# Designing a minibinder against 2-hydroxychromene-2-carboxylate isomerase

The target is a bacterial 2-hydroxychromene-2-carboxylate isomerase: MVKLEYFYSAHSAYAYLGSSCFMAIAAAANCKIIHKPMDLRRVVAATGPGPTNGMTPGRRAYFSGREIARWAEMRDAPVMDGIPNHHDNDIALSNCMLIAGILQGFNVDQLAHHLLQAHWRDDADLADAATLDRLGKEAGYVSEPLLRAATTQDVRAVYEQNTEEAIERSVFGSPTYFVDGDMFYGQDHLEMVERAIVQPFNGKWP

The starting design is a 69-residue minibinder: MKEELKNNFSALLNFVADQLRKYPKARERFKSQVESYMEQAAATDDEAELEAAFEGLKEIYREIKELLR

Predicted structure:
């Protein structure tokens, strides 16, 4: 079975925009998604600027405004106007909530999608534990144990490990998909991801 | 296994439903079949019956991709 790895952060615009399409691709192929929530700021800092980081006002308006709007329309992924008000808050608790779910043996596809959507559609503050508790319950999880586990050293160690792995494997940003080790950066490559699951591209990454 | 199957069915159904909402020609062709699989999956606690509905939905997913190509 194809190894399908997913490096992302729970507040990523483009992870949200691709989330439903990606999960449909994985479901149709009977592939389990190996979620690797990561510290996006550290990854971007280590591997160089992505499309949105370090931008001039014009590039920011294009990549963080116009492109988000067009992809939201293309993907039928509702977004709020503008950037969520809490977008710059510390995302560690949310990413660690996902890792806690993974370590407890849960499938976190729905939790990941719900967090991404709540942030970009509903302006949810993903740094707020009460908000995360509500969102986890809405997604069908018993969220208090996950949030408690999310603050443990075991979960934080996995978060650090995912972040270091992303840097070591040259992940540029979120979302990044690996199909049997071949890397696809950005939700706009999901058609290639879908192909790669059934017919690998020639050559190897790196 | 049954939990993963339910997750996969739900993810695929949500995507297929979005395609039918967005594209009238896909809706016209597949709406009744999708509704039938949704009702079949909702009516059963049997993993084999859920798997059969899921296999049908995967075929519709593939056909939608070809139709909208």
């Amino acid at each position: 079975m194809v190894k399908l790895e997913y490096f992302y952060s729970a507040h990523s615009a483009y992870a949200y925009l691709g989330s439903s399409c990606f999960m449909a691709i994985a479901a149709a192929a009977n592939c389990k998604i190996i979620h690797k929530p990561m510290d996006l700021r550290r990854v971007v800092a280590a591997t160089g600027p992505g499309p949105t980081n370090g931008m001039t006002p014009g590039r920011r308006a294009y990549f963080s405004g116009r492109e988000i709007a067009r992809w939201a329309e293309m993907r039928d992924a509702p977004v709020m106007d503008g950037i969520p008000n809490h977008h710059d808050n510390d995302i560690a608790l949310s990413n660690c909530m996902l890792i806690a779910g993974i370590l407890q043996g849960f499938n976190v596809d729905q939790l990941a999608h719900h967090l991404l959507q709540a942030h970009w559609r509903d302006d949810a503050d993903l740094a707020d534990a009460a908000t995360l508790d509500r969102l986890g319950k809405e997604a069908g999880y018993v969220s208090e144990p996950l949030l408690r586990a999310a603050t443990t050293q075991d979960v934080r160690a996995v978060y650090e490990q995912n972040t270091e792995e992303a840097i070591e494997r040259s992940v540029f940003g979120s979302p990044t998909y690996f199909v049997d080790g071949d890397m696809f950066y950005g939700q706009d490559h999901l058609e290639m991801v879908e192909r790669a699951i059934v017919q690998p591209f020639n050559g190897k990454w790196p | 296994m049954k939990e993963e199957l339910k997750n996969n069915f739900s993810a695929l159904l949500n995507f297929v439903a979005d395609q039918l909402r967005k594209y009238p020609k896909a809706r016209e062709r597949f709406k009744s079949q999708v509704e039938s699989y949704m009702e079949q999956a909702a009516a059963t606690d049997d993993e084999a019956e859920l798997e059969a509905a899921f296999e049908g939905l995967k075929e519709i997913y593939r056909e939608i991709k070809e139709l909208l190509r």

The site centres on a target helix carrying S20, C21, M23, A24, I25, A27 and A28, a largely nonpolar surface followed by N30 in a loop. Around it lie the target's E73 to D76, a polar patch of N107, D109, Q110 and H113, and the acidic E194.

At the start, the binder's first helix lays N8, A11, L12 and F15 along that central helix, while its D18, R21 and K22 face the stretch ending in D76. From the binder's third helix, K58 and Y61 rest on target A28, and Y61 and K65 reach target E194. Every structure and outcome here comes from computation, and none from a laboratory measurement.

Each design makes one or more swaps in the baseline, the best design so far. Swaps always name binder residues.

1. What happens when L12I and F54Y are made together? The pair is predicted to impair binding severely. In the baseline, binder L12 sits against target A24, and F54, on the third helix, grazes target A27 and N30. After the swaps the binder cannot be placed reliably, so there are no new contacts to read. Isoleucine branches close to the backbone and may fit an alanine surface less well than leucine, but this design alone cannot divide the blame. Neither swap is kept.

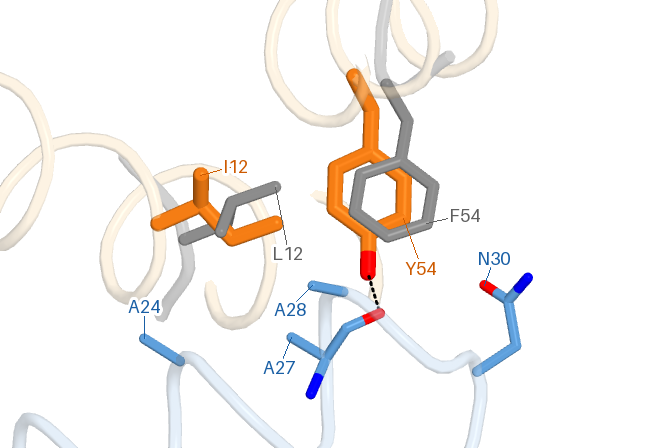
L12I and F54Y near target A24, A27, A28 and N30, with old side chains in gray, new ones in orange and target residues in blue. Throughout, dashed lines are the polar contacts of just the one model drawn; the description keeps to bonds found in a majority of the models.

2. How does F54Y fare by itself? It ranks lower, and the baseline stands. The tyrosine makes hydrogen bonds to target N30 and the backbone of A27, where phenylalanine only brushes past, and binder L12 gains contact with target A27 and A28. These added contacts do not explain the loss. The drop is smaller than in design 1, which suggests that L12I does harm of its own there.

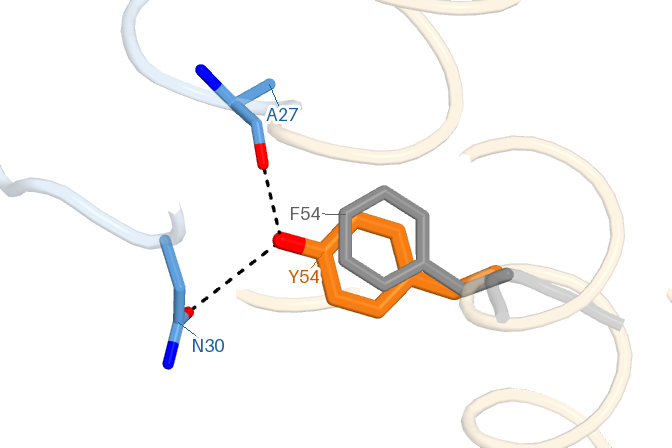
F54Y beside target A27 and N30.

3. What does N14R do on the first helix? Predicted affinity increases, and this design becomes the baseline. The asparagine has no consistent partner on the target, whereas arginine forms a hydrogen bond with target Q110 and lies against H113. Its length and flat, hydrogen-donating tip probably let it reach a patch that the shorter side chain misses.

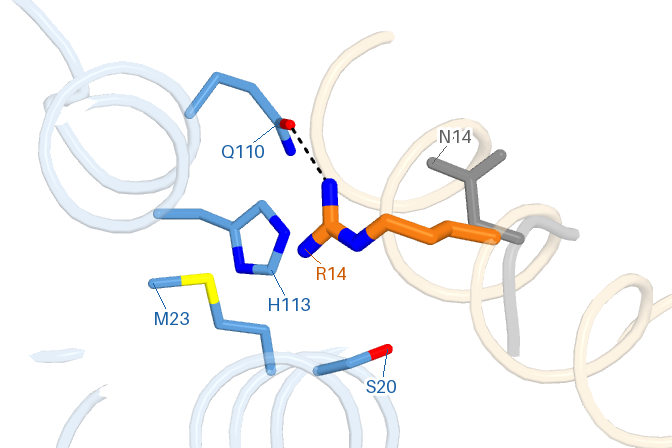
N14R with target S20, M23, Q110 and H113.

4. And N8Y, nearer the start of that helix? The ranking is essentially unchanged, so N8 stays. Asparagine rests on target A27. Tyrosine keeps that contact, spreads onto target N30 and C31, and makes a hydrogen bond to the backbone of K32, while binder K58 gains one to N30. Touching more of the target brings no clear predicted benefit here.

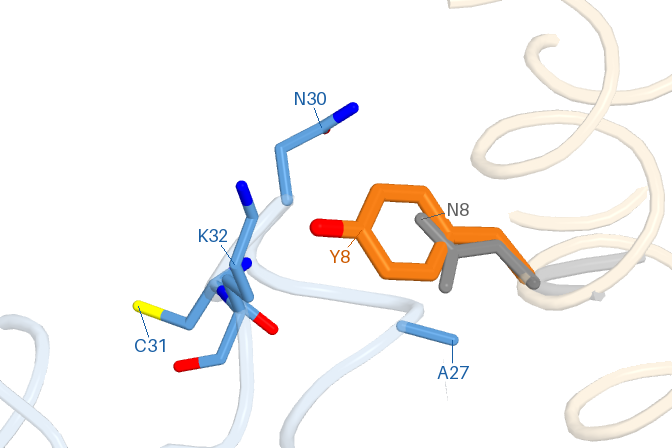
N8Y with target A27, N30, C31 and K32.

5. What follows from reversing a charge on the third helix with K58E? The result is a large predicted loss, and the swap is dropped. Lysine and glutamate both lean on target A28, and the design even adds a hydrogen bond from binder N8 to target N30 and contact between binder L12 and A28. The contacts leave the loss unexplained. One possibility is that extra negative charge is unwelcome on a helix that also faces target E194.

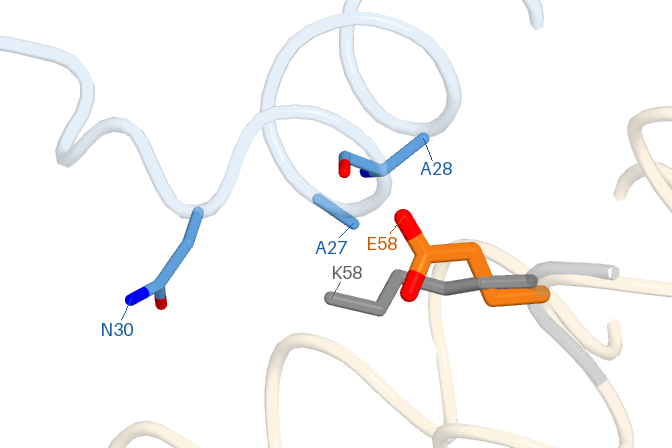
K58E near target A27, A28 and N30.

6. How does the interface respond to R21L with K22D? The modelled interface deteriorates sharply, leaving the baseline as it is. Binder R21 forms a salt bridge with target D76, while leucine there finds no lasting contact. Binder K22 donates hydrogen bonds to the backbone of target E73 and M74, while aspartate presses against D76, acid beside acid. Lost attraction and new repulsion could both contribute, and a hydrogen bond gained between binder K58 and target N30 does not make up the difference.

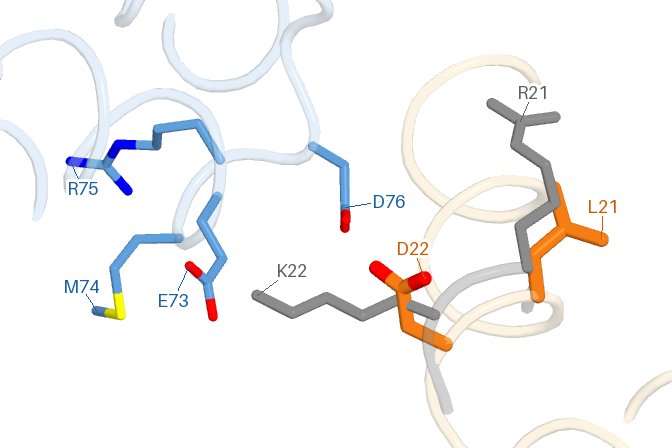
R21L and K22D facing target E73, M74, R75 and D76.

7. What if position 14 takes a small polar residue, through R14T? Predicted affinity decreases, so arginine remains. The hydrogen bond to target Q110 and the contact with H113 give way to a glancing touch on target S20. Like the original asparagine, threonine seems too short to engage that patch.

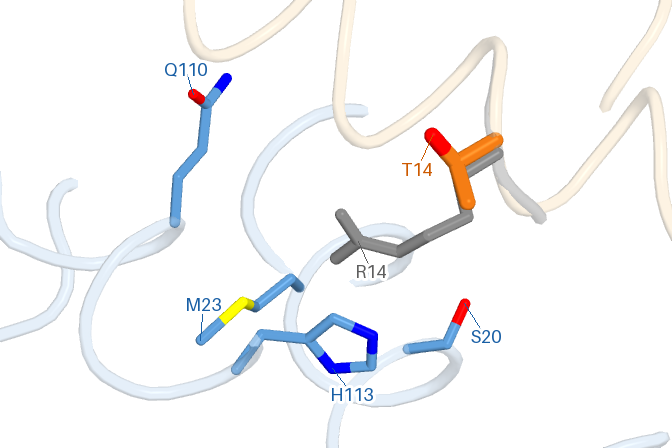
R14T with target S20, M23, Q110 and H113.

8. How does F15I, one hydrophobic residue for another, compare? It ranks far lower and is discarded. The ring of binder F15 covers target C21 and A24, but with isoleucine the prediction settles on no dependable arrangement of the complex. These small target side chains probably leave room for a broad ring that a shorter, branched residue cannot fill.

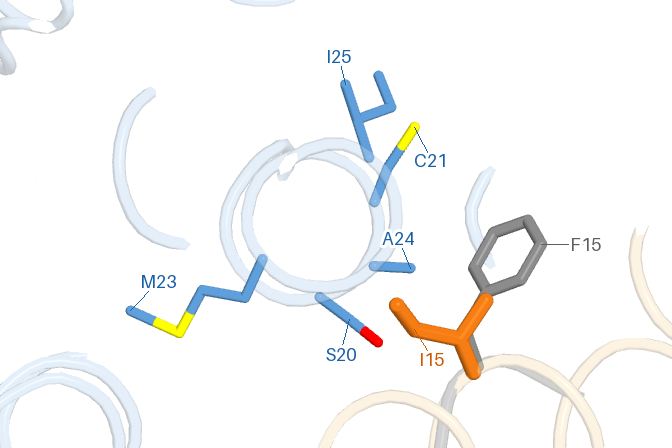
F15I, with the variant laid onto the baseline's pose, near target S20, C21, M23, A24 and I25.

9. Where does R14Q, with its neutral amide, leave the design? It is predicted to impair binding and is not carried forward. Glutamine only skims target Q110, without arginine's hydrogen bond or its contact with H113. Elsewhere, binder Y61 gains contact with target E194, but binder R21 loses its salt bridge to target D76. Being able to donate hydrogen bonds is apparently not enough at position 14, where reach or charge may also count.

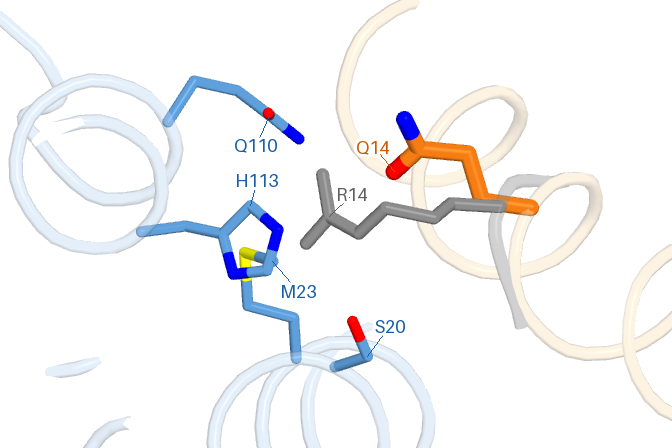
R14Q with target S20, M23, Q110 and H113.

10. What about a nonpolar side chain there, with R14L? Predicted affinity falls steeply, and the baseline keeps R14. In place of arginine's hold on target Q110 and H113, there is no trustworthy placement of the binder at all. Leucine's side chain cannot form hydrogen bonds, and its larger loss compared with threonine or glutamine suggests that this position prefers polar chemistry.

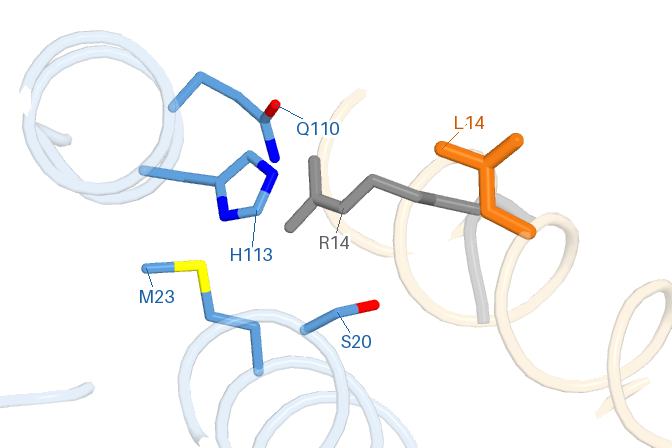
R14L with target S20, M23, Q110 and H113.

11. What comes of combining R14Q with R21H? The design ranks far below the baseline, and both swaps are set aside. Binder Q14 makes only faint contact with target Q110 and H113, which arginine engages directly, and binder H21 just brushes target D76 where R21 has a salt bridge. The loss exceeds that of R14Q alone, so R21H appears to add a cost, plausibly because histidine is shorter and mostly uncharged.

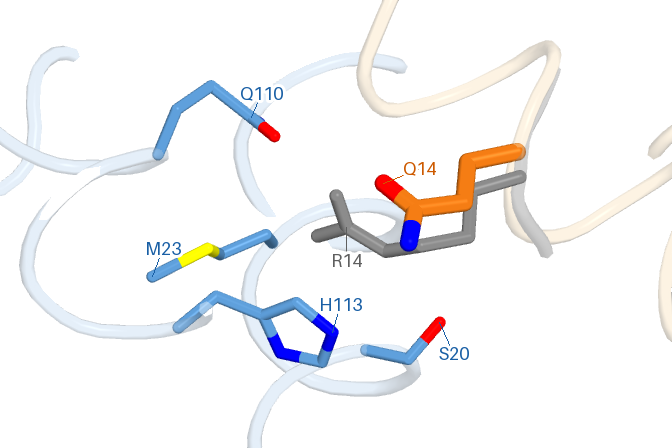
The R14Q swap of this design, with target S20, M23, Q110 and H113.

12. What is the effect of a larger residue at position 7, with N7Y? The modelled interface deteriorates, and N7 is retained. Asparagine lightly touches target N107 and Q110, while tyrosine lies against N107 and D109 and hydrogen-bonds to both. Binder N8, L12 and F15 also gain contacts, with target N30, A28 and S20 respectively. However, binder A11 leaves target M23, and binder R14 loses both Q110 and H113. The bulky ring may displace interactions worth more than those it adds.

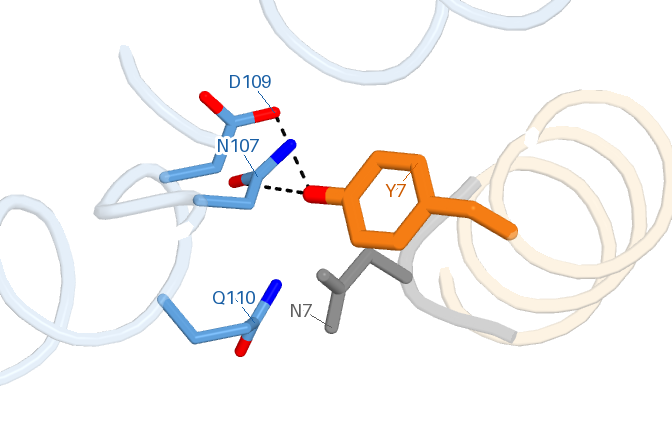
N7Y beside target N107, D109 and Q110.

13. How do F15I and Y61F behave as a pair? They bring a large predicted loss, and neither is adopted. In the baseline, binder F15 covers target C21 and A24, and binder Y61 rests on target A28 while hydrogen-bonding to E194. Phenylalanine lacks the hydroxyl for that bond, and the new complex is too uncertain to interpret. F15I alone already causes a large loss, so this says little about Y61F.

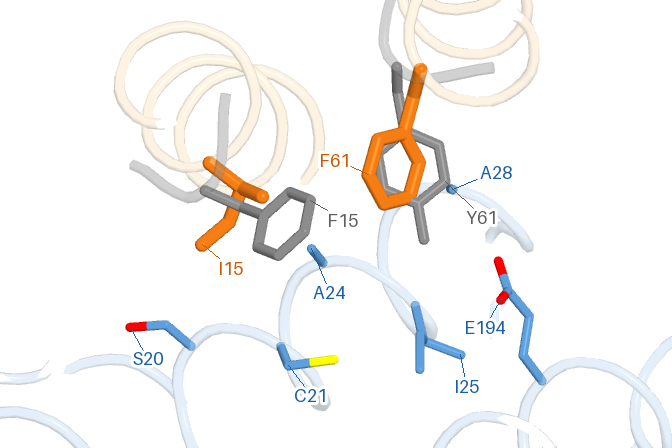
F15I and Y61F with target S20, C21, A24, I25, A28 and E194.

14. What happens when D18S accompanies F54Y? Predicted affinity increases greatly, and both swaps enter the baseline. Binder D18 holds a negative charge against target D76, whereas serine keeps the contact and forms a hydrogen bond with it. At position 54, nonpolar contact with target A27 becomes a hydrogen bond to its backbone. Binder N8 also gains a hydrogen bond to target N30, and binder L12 extends onto target A27 and A28. Since F54Y alone ranks lower in design 2, relief of the repulsion is the likelier cause. That remains an inference, because D18S is not tried alone and design 2 lacks R14.

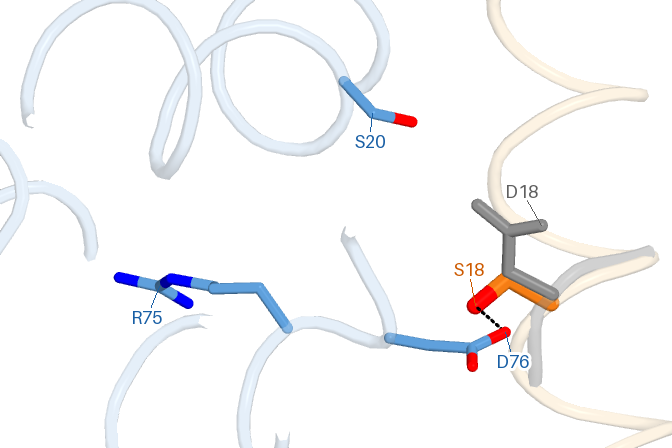
The D18S swap of this design, with target S20, R75 and D76.

15. What does K22L do, one helical turn further along? It is predicted to improve binding and is kept. Lysine's hydrogen bonds to the backbone of target E73 and M74 are replaced by leucine resting against D76. The contacts alone do not show why this trade pays, though exposed hydrogen bonds from a flexible lysine may be worth little. Unlike the aspartate of design 6, leucine meets D76 without bringing a like charge.

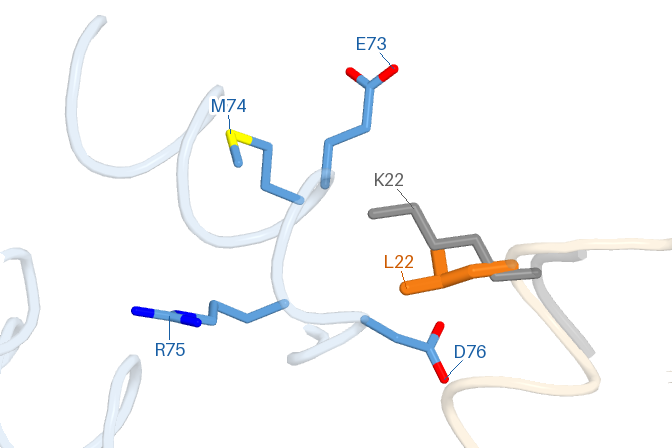
K22L facing target E73, M74, R75 and D76.

The best design overall carries N14R, D18S, K22L and F54Y, has a confidently predicted interface, and ranks far higher than the start: MKEELKNNFSALLRFVASQLRLYPKARERFKSQVESYMEQAAATDDEAELEAAYEGLKEIYREIKELLR

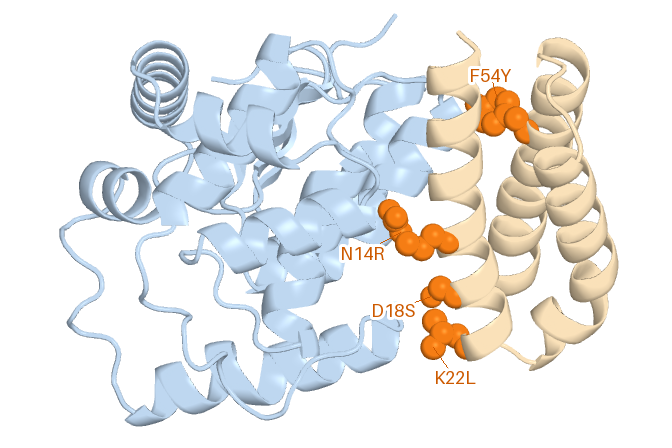
The whole final complex, with the target in pale blue, the binder in pale orange and the side chains changed by N14R, D18S, K22L and F54Y as orange spheres.

The predictions favor a binder whose first helix covers the target's C21, M23, A24, A27 and A28 with nonpolar side chains: alanine at 11, leucine at 12 and phenylalanine at 15. Isoleucine is strongly disfavored at 15 and probably disfavored at 12. At binder position 14, arginine reaches target Q110 and H113, and also S20 in the final model, outranking asparagine, threonine, glutamine and especially leucine.

Around target D76, the favored binder combination is a small neutral hydrogen-bond donor at 18, arginine at 21 for the salt bridge, and leucine at 22. On the third helix, lysine is much preferred to glutamate at 58. Binder Y61 and K65 engage target E194, though neither is tested alone, and Y54 bonds to the backbone of target A27 without showing a benefit by itself.

The predictions argue against acidic side chains beside target D76 and against a bulky residue at binder position 7 that may dislodge R14. They also discourage adding contacts for their own sake: single swaps to tyrosine at 7, 8 and 54 each make new ones, and none raises predicted affinity.